Target, an ankyrin repeat protein from an unclassified Wolbachia: MSLTLKQWKEILDTINSNGGDILEAIKEELKKQDQDTYQEWERKDFDINHPFDVQLTMYNKKLALLHIAAYNGHLDIVKYLVDDKKADVNQEDS

Starting nanobody, numbered sequentially along the chain: QVQLQESGGGLVQPGGSLRLSCAASGRIDGDYSMSWFRQAPGKEREFVAVAFSGVDLTFYADSVQGRFTVSRDDAKNTVYLQMNSLKPEDTAVYYCAIRIQRGGRLTADYWGQGTQVTVSS

All structures and binding changes here come from a prediction model, and none is measured.

## Candidate 1: Q101E + A108G

The model says Q101E + A108G strengthens the interface. In the binder's CDR3, Gln101 rests against the target's Leu75. Glu101 keeps that contact and adds hydrogen bonds to the backbone of target Leu75 and Asp76, plausibly because a carboxylate suits the exposed amides at a helix's start. Binder position 108 makes no lasting contact either way. Neither mutation is isolated, and both carry forward.

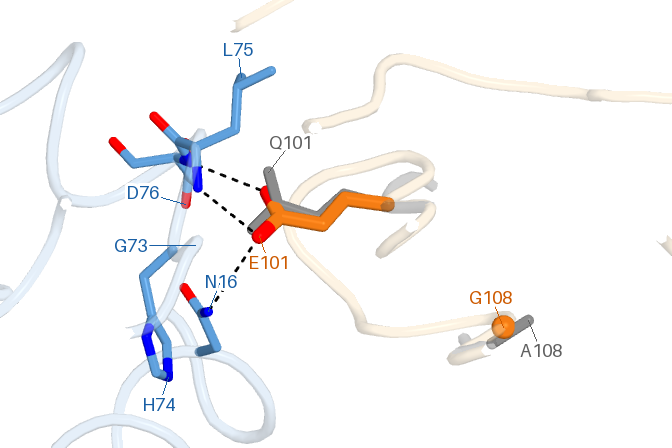
Q101E + A108G near target Leu75 and Asp76, with old side chains gray, new ones orange and target residues blue. These views use one predicted model apiece and draw its polar contacts as dashes; a bond that most other predictions lack is treated as absent in the text.

## Candidate 2: D31A + F52L

If tested, D31A + F52L is expected to fall far behind the incumbent. The binder's Asp31 (CDR1) forms a salt bridge with target Lys79, while its Phe52 (CDR2) covers target Ala70, Gly73, Leu75 and Val78. The variant cannot be placed reliably. Losing the charge, the ring or both could be responsible.

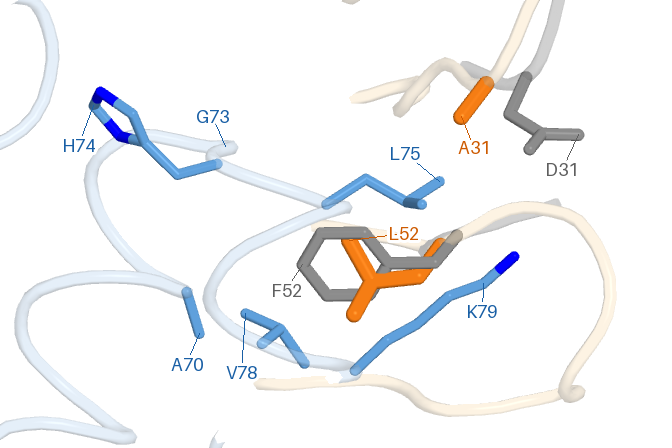
D31A + F52L, overlaid on the incumbent's pose, near target Leu75, Val78 and Lys79.

## Candidate 3: V50M + F52A

Should V50M + F52A be adopted, the predicted hold on the target becomes much weaker. The incumbent's Val50 and Phe52, both in CDR2, meet target Ala70. No dependable pose emerges, but alanine would leave the ring's hydrophobic patch uncovered, and methionine may be too long for valine's place.

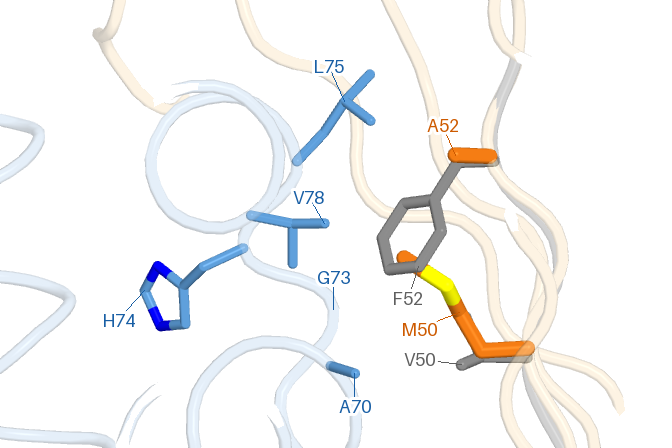
V50M + F52A near target Ala70, Leu75 and Val78.

## Candidate 4: Y32F + F59Y

With Y32F + F59Y, modelled affinity drops sharply. The binder's Tyr32 (CDR1) only grazes target Leu75, whereas its Phe59 (CDR2) lies against target Leu66, His67 and Ala70. The new arrangement is uncertain. Burying an added hydroxyl at 59 could be costly, though removing one at 32 might also unsettle CDR1.

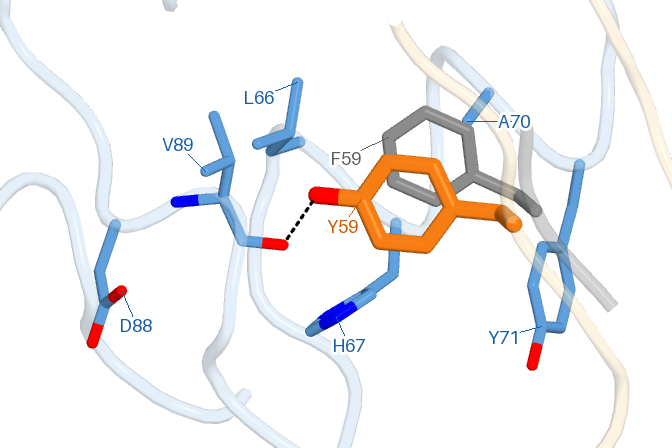
F59Y near target Leu66, His67 and Ala70.

## Candidate 5: F52Y + R99Q

The F52Y + R99Q variant's predicted grip is far looser than the incumbent's. In CDR3, binder Arg99 forms a salt bridge with target Asp13 and a hydrogen bond to the backbone of target Gly73. Glutamine lacks that charge, and tyrosine brings a polar group to binder Phe52's nonpolar site. Without a trustworthy pose, either remains suspect.

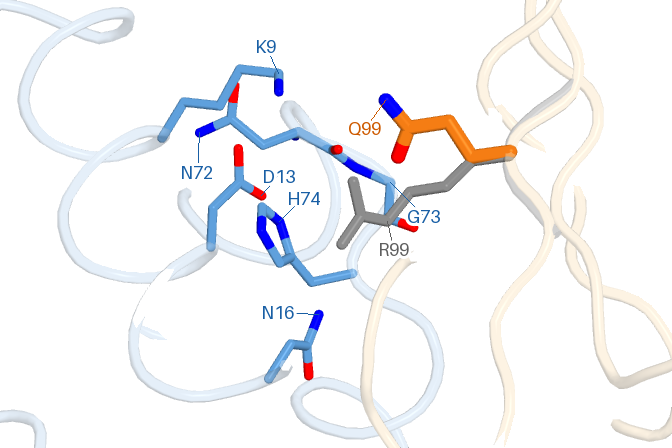
R99Q, overlaid on the incumbent's pose, near target Asp13 and Gly73.

## Candidate 6: Y32H + G104V

With Y32H + G104V, the modelled complex seems more loosely bound. Binder Tyr32 skims target Leu75, and binder Gly104 (CDR3) skims target Asn16 and Asp76. These marginal contacts do not explain the loss, and the variant's placement is unclear. Valine might restrict a bend that glycine allows.

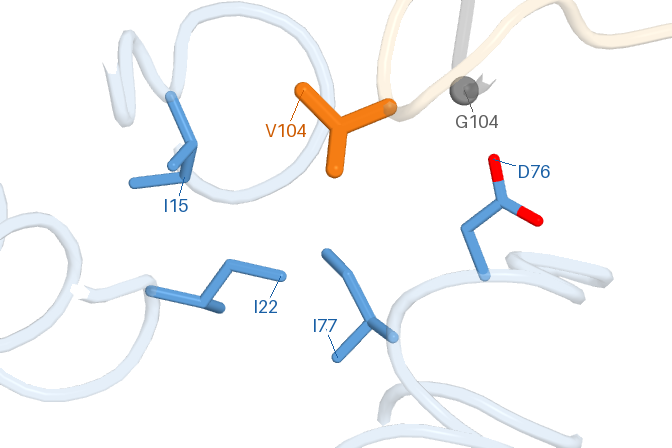
G104V near target Ile15, Asp76 and Ile77.

## Candidate 7: V55P + R99M

The model says V55P + R99M greatly weakens the interface, and it finds no convincing pose. The binder's Val55 leans on target Lys79, and proline could distort CDR2 there. Methionine offers much of the length of binder Arg99, but cannot pair with target Asp13.

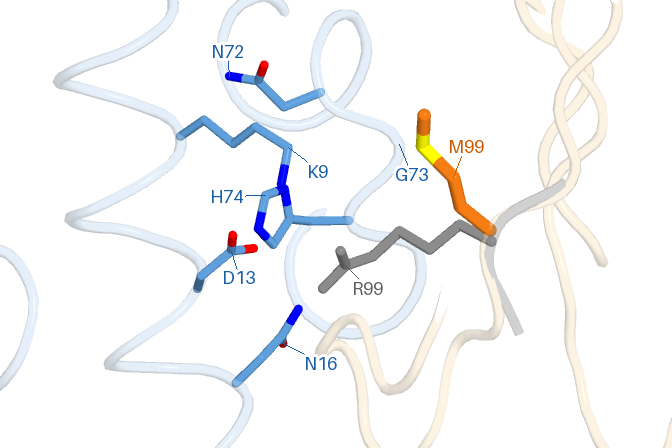
R99M, overlaid on the incumbent's pose, near target Asp13 and Gly73.

## Candidate 8: F52I + F59Y

If tested, F52I + F59Y is predicted to trail the incumbent by a wide margin. The binder's Phe52 and Phe59 both press on target Ala70 and nearby helical residues. Branched isoleucine may fit poorly where a flat ring lies, and tyrosine adds polarity, although the new contacts remain unresolved.

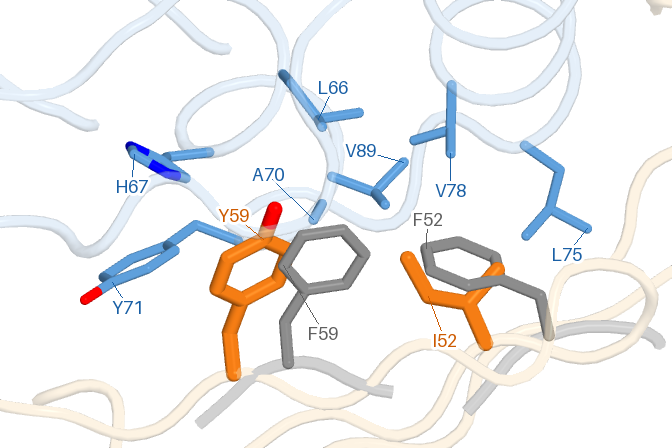
F52I + F59Y near target Leu66, Ala70 and Val78.

## Candidate 9: F52I + F59V

Should F52I + F59V be adopted, the target is expected to be held much more weakly. Both binder rings around target Ala70 give way to smaller side chains, and no reliable pose results. Both replacements are hydrophobic, which suggests that size or shape also matters here.

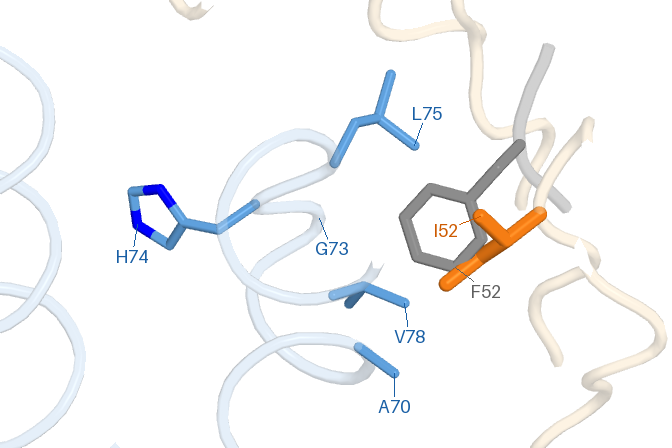
F52I near target Ala70, Leu75 and Val78.

## Candidate 10: S33Q + D109E

Consider S33Q + D109E: computed affinity falls far below the incumbent's. The binder's Ser33 (CDR1) sits against target Gly73 and hydrogen-bonds to its backbone, while binder Asp109 (CDR3) just brushes target Lys9. Glutamine may be too large for so close an approach, but the pose is too uncertain to tell.

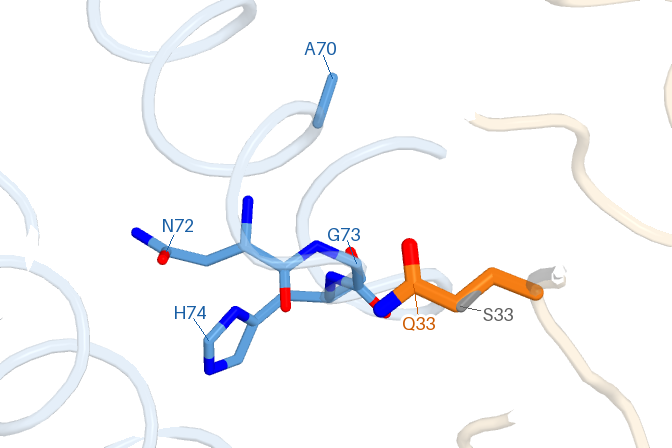
S33Q, overlaid on the incumbent's pose, near target Asn72 and Gly73.

## Candidate 11: F52W + D109N

The F52W + D109N variant's modelled grip is much looser than before, with no settled pose. Tryptophan keeps binder position 52 aromatic but may overfill the space between target Ala70 and Val78. Asparagine at binder position 109 also removes a negative charge near target Lys9.

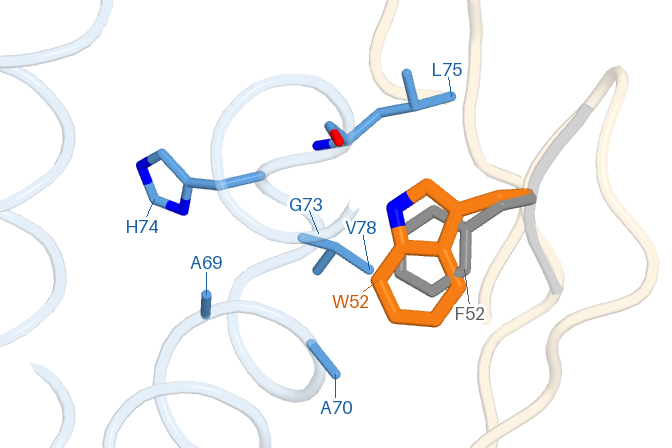
F52W, overlaid on the incumbent's pose, near target Ala70, Leu75 and Val78.

## Candidate 12: S33A + L57I

With S33A + L57I, the complex is predicted to be less tightly bound. Binder Ala33 still touches target Gly73 but loses serine's hydrogen bond. In CDR2, binder Ile57 meets target Val82, whereas Leu57 meets target Val89. The missing hydroxyl, the shifted packing or both may account for the drop.

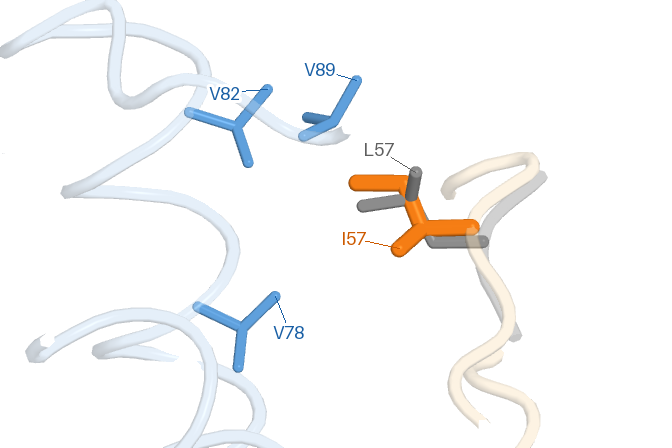
L57I near target Val82 and Val89.

## Candidate 13: S53T + R99N

The model says S53T + R99N severely weakens the interface. The binder's Ser53 (CDR2) has only glancing contact with target Leu75 and Lys79. At binder position 99, short, neutral asparagine cannot reproduce the salt bridge to target Asp13. That seems the likelier cause, though the variant's pose is undetermined.

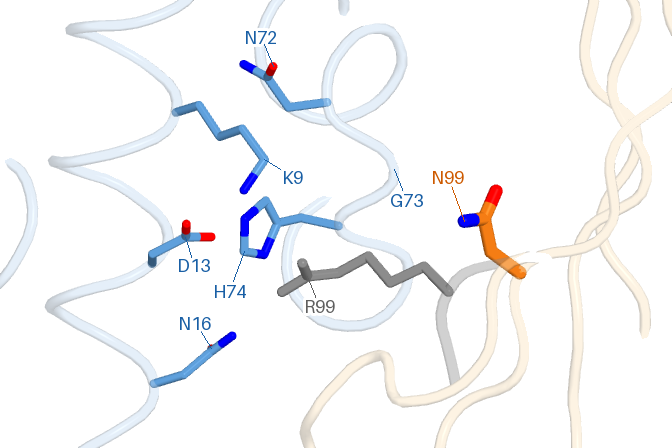
R99N near target Asp13, Asn72 and Gly73.

## Candidate 14: L106I + T107V

If tested, L106I + T107V is expected to come out ahead of the incumbent. Neither original CDR3 residue contacts the target consistently. Binder Ile106 now brushes target Asp13 and His74, while Val107 remains uninvolved. The binder's Arg99 moves its backbone-directed hydrogen bond from target Gly73 to Asn72, and its Leu57 loses target Val89. These shifts do not clearly explain the gain, which may reflect the loop's shape. Both mutations carry forward.

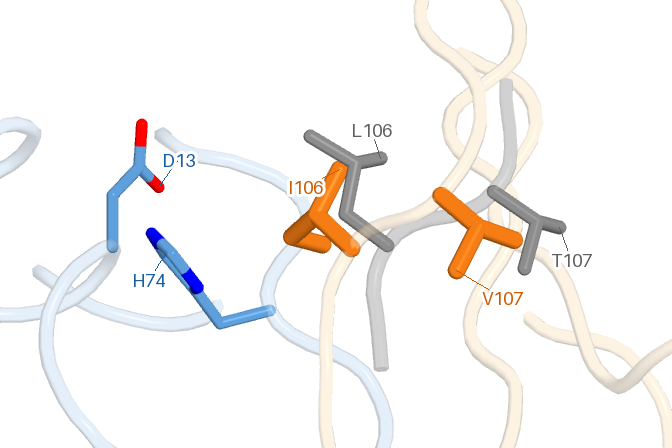
L106I + T107V near target Asp13 and His74.

## Candidate 15: E101F + D109G

Should E101F + D109G be adopted, predicted binding becomes far weaker. Binder Glu101 hydrogen-bonds to the backbone of target Leu75 and Asp76, despite Asp76's like charge, and a phenyl ring cannot do so. Glycine at binder position 109, near target Lys9, may also loosen CDR3. The model cannot position this variant with confidence.

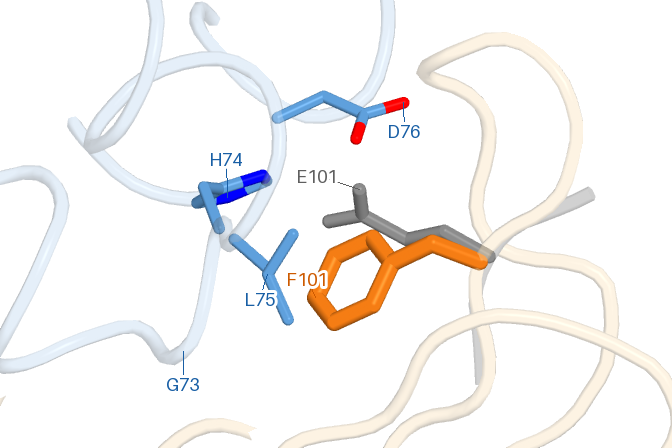
E101F, overlaid on the incumbent's pose, near target Leu75 and Asp76.

## Candidate 16: V55L + R105F

Consider V55L + R105F: relative to the incumbent, predicted affinity rises. Binder Leu55 keeps valine's contact with target Lys79. In CDR3, Arg105 lies against target Asn16, and Phe105 reaches target Ile15 as well. The binder's Ile106 settles onto target His74 as Arg99 loses a hydrogen bond to it, and binder Leu57 regains target Val89. Broader nonpolar packing plausibly helps, though neither mutation is isolated. Both are kept.

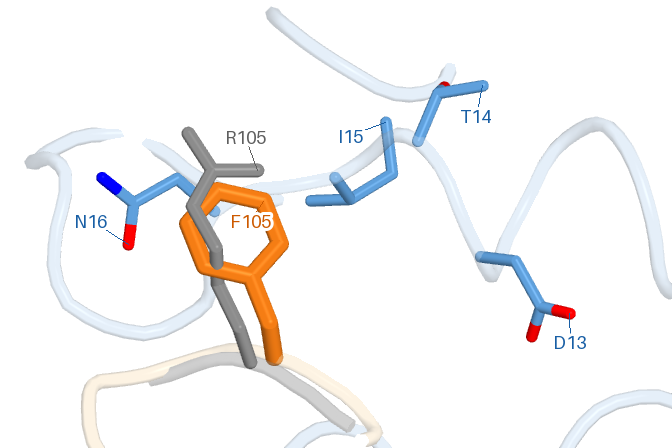
R105F near target Ile15 and Asn16.

## What the predictions favor

The best design is candidate 16, which carries V55L + Q101E + R105F + L106I + T107V + A108G. Its predicted binding is far better than the starting design's, with moderate confidence in the interface.

Final sequence: QVQLQESGGGLVQPGGSLRLSCAASGRIDGDYSMSWFRQAPGKEREFVAVAFSGLDLTFYADSVQGRFTVSRDDAKNTVYLQMNSLKPEDTAVYYCAIRIERGGFIVGDYWGQGTQVTVSS

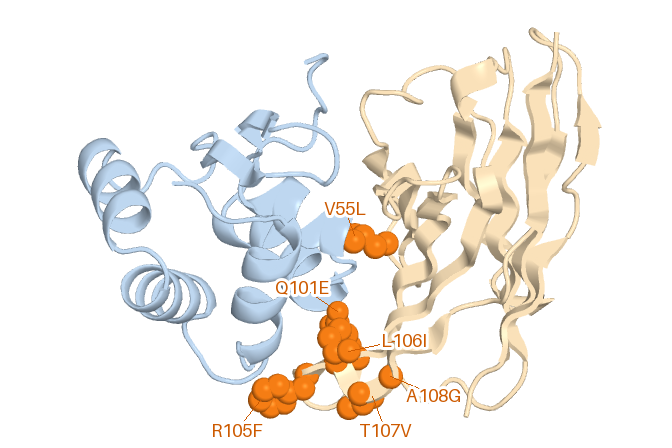
The final complex, with the target pale blue, the binder pale orange and side chains that differ from the start as orange spheres.

Every mutation is tested in a pair, so individual preferences are inferences. The predictions favor phenylalanine at binder positions 52 and 59, covering the target's helical surface around Leu66, Ala70, Leu75 and Val78, supported by aliphatic Val50, Leu55 and Leu57. The binder's polar anchors are a small hydroxyl at 33 for target Gly73, arginine at 99 for target Asp13, and glutamate at 101 for the backbone of target Leu75 and Asp76. Its framework adds Phe47 and Tyr60 at target Tyr71, and Asp62 at target Lys61, all untested.

Further along CDR3, the predictions favor hydrophobic Phe105 and Ile106 against target Ile15, Asn16 and His74, and keeping Gly104, whose backbone hydrogen-bonds to target Ser17 in the final model. They argue against resizing either CDR2 ring or adding a hydroxyl to it, removing the charge at binder position 99, and giving up the hydrogen bonds from Ser33 or Glu101.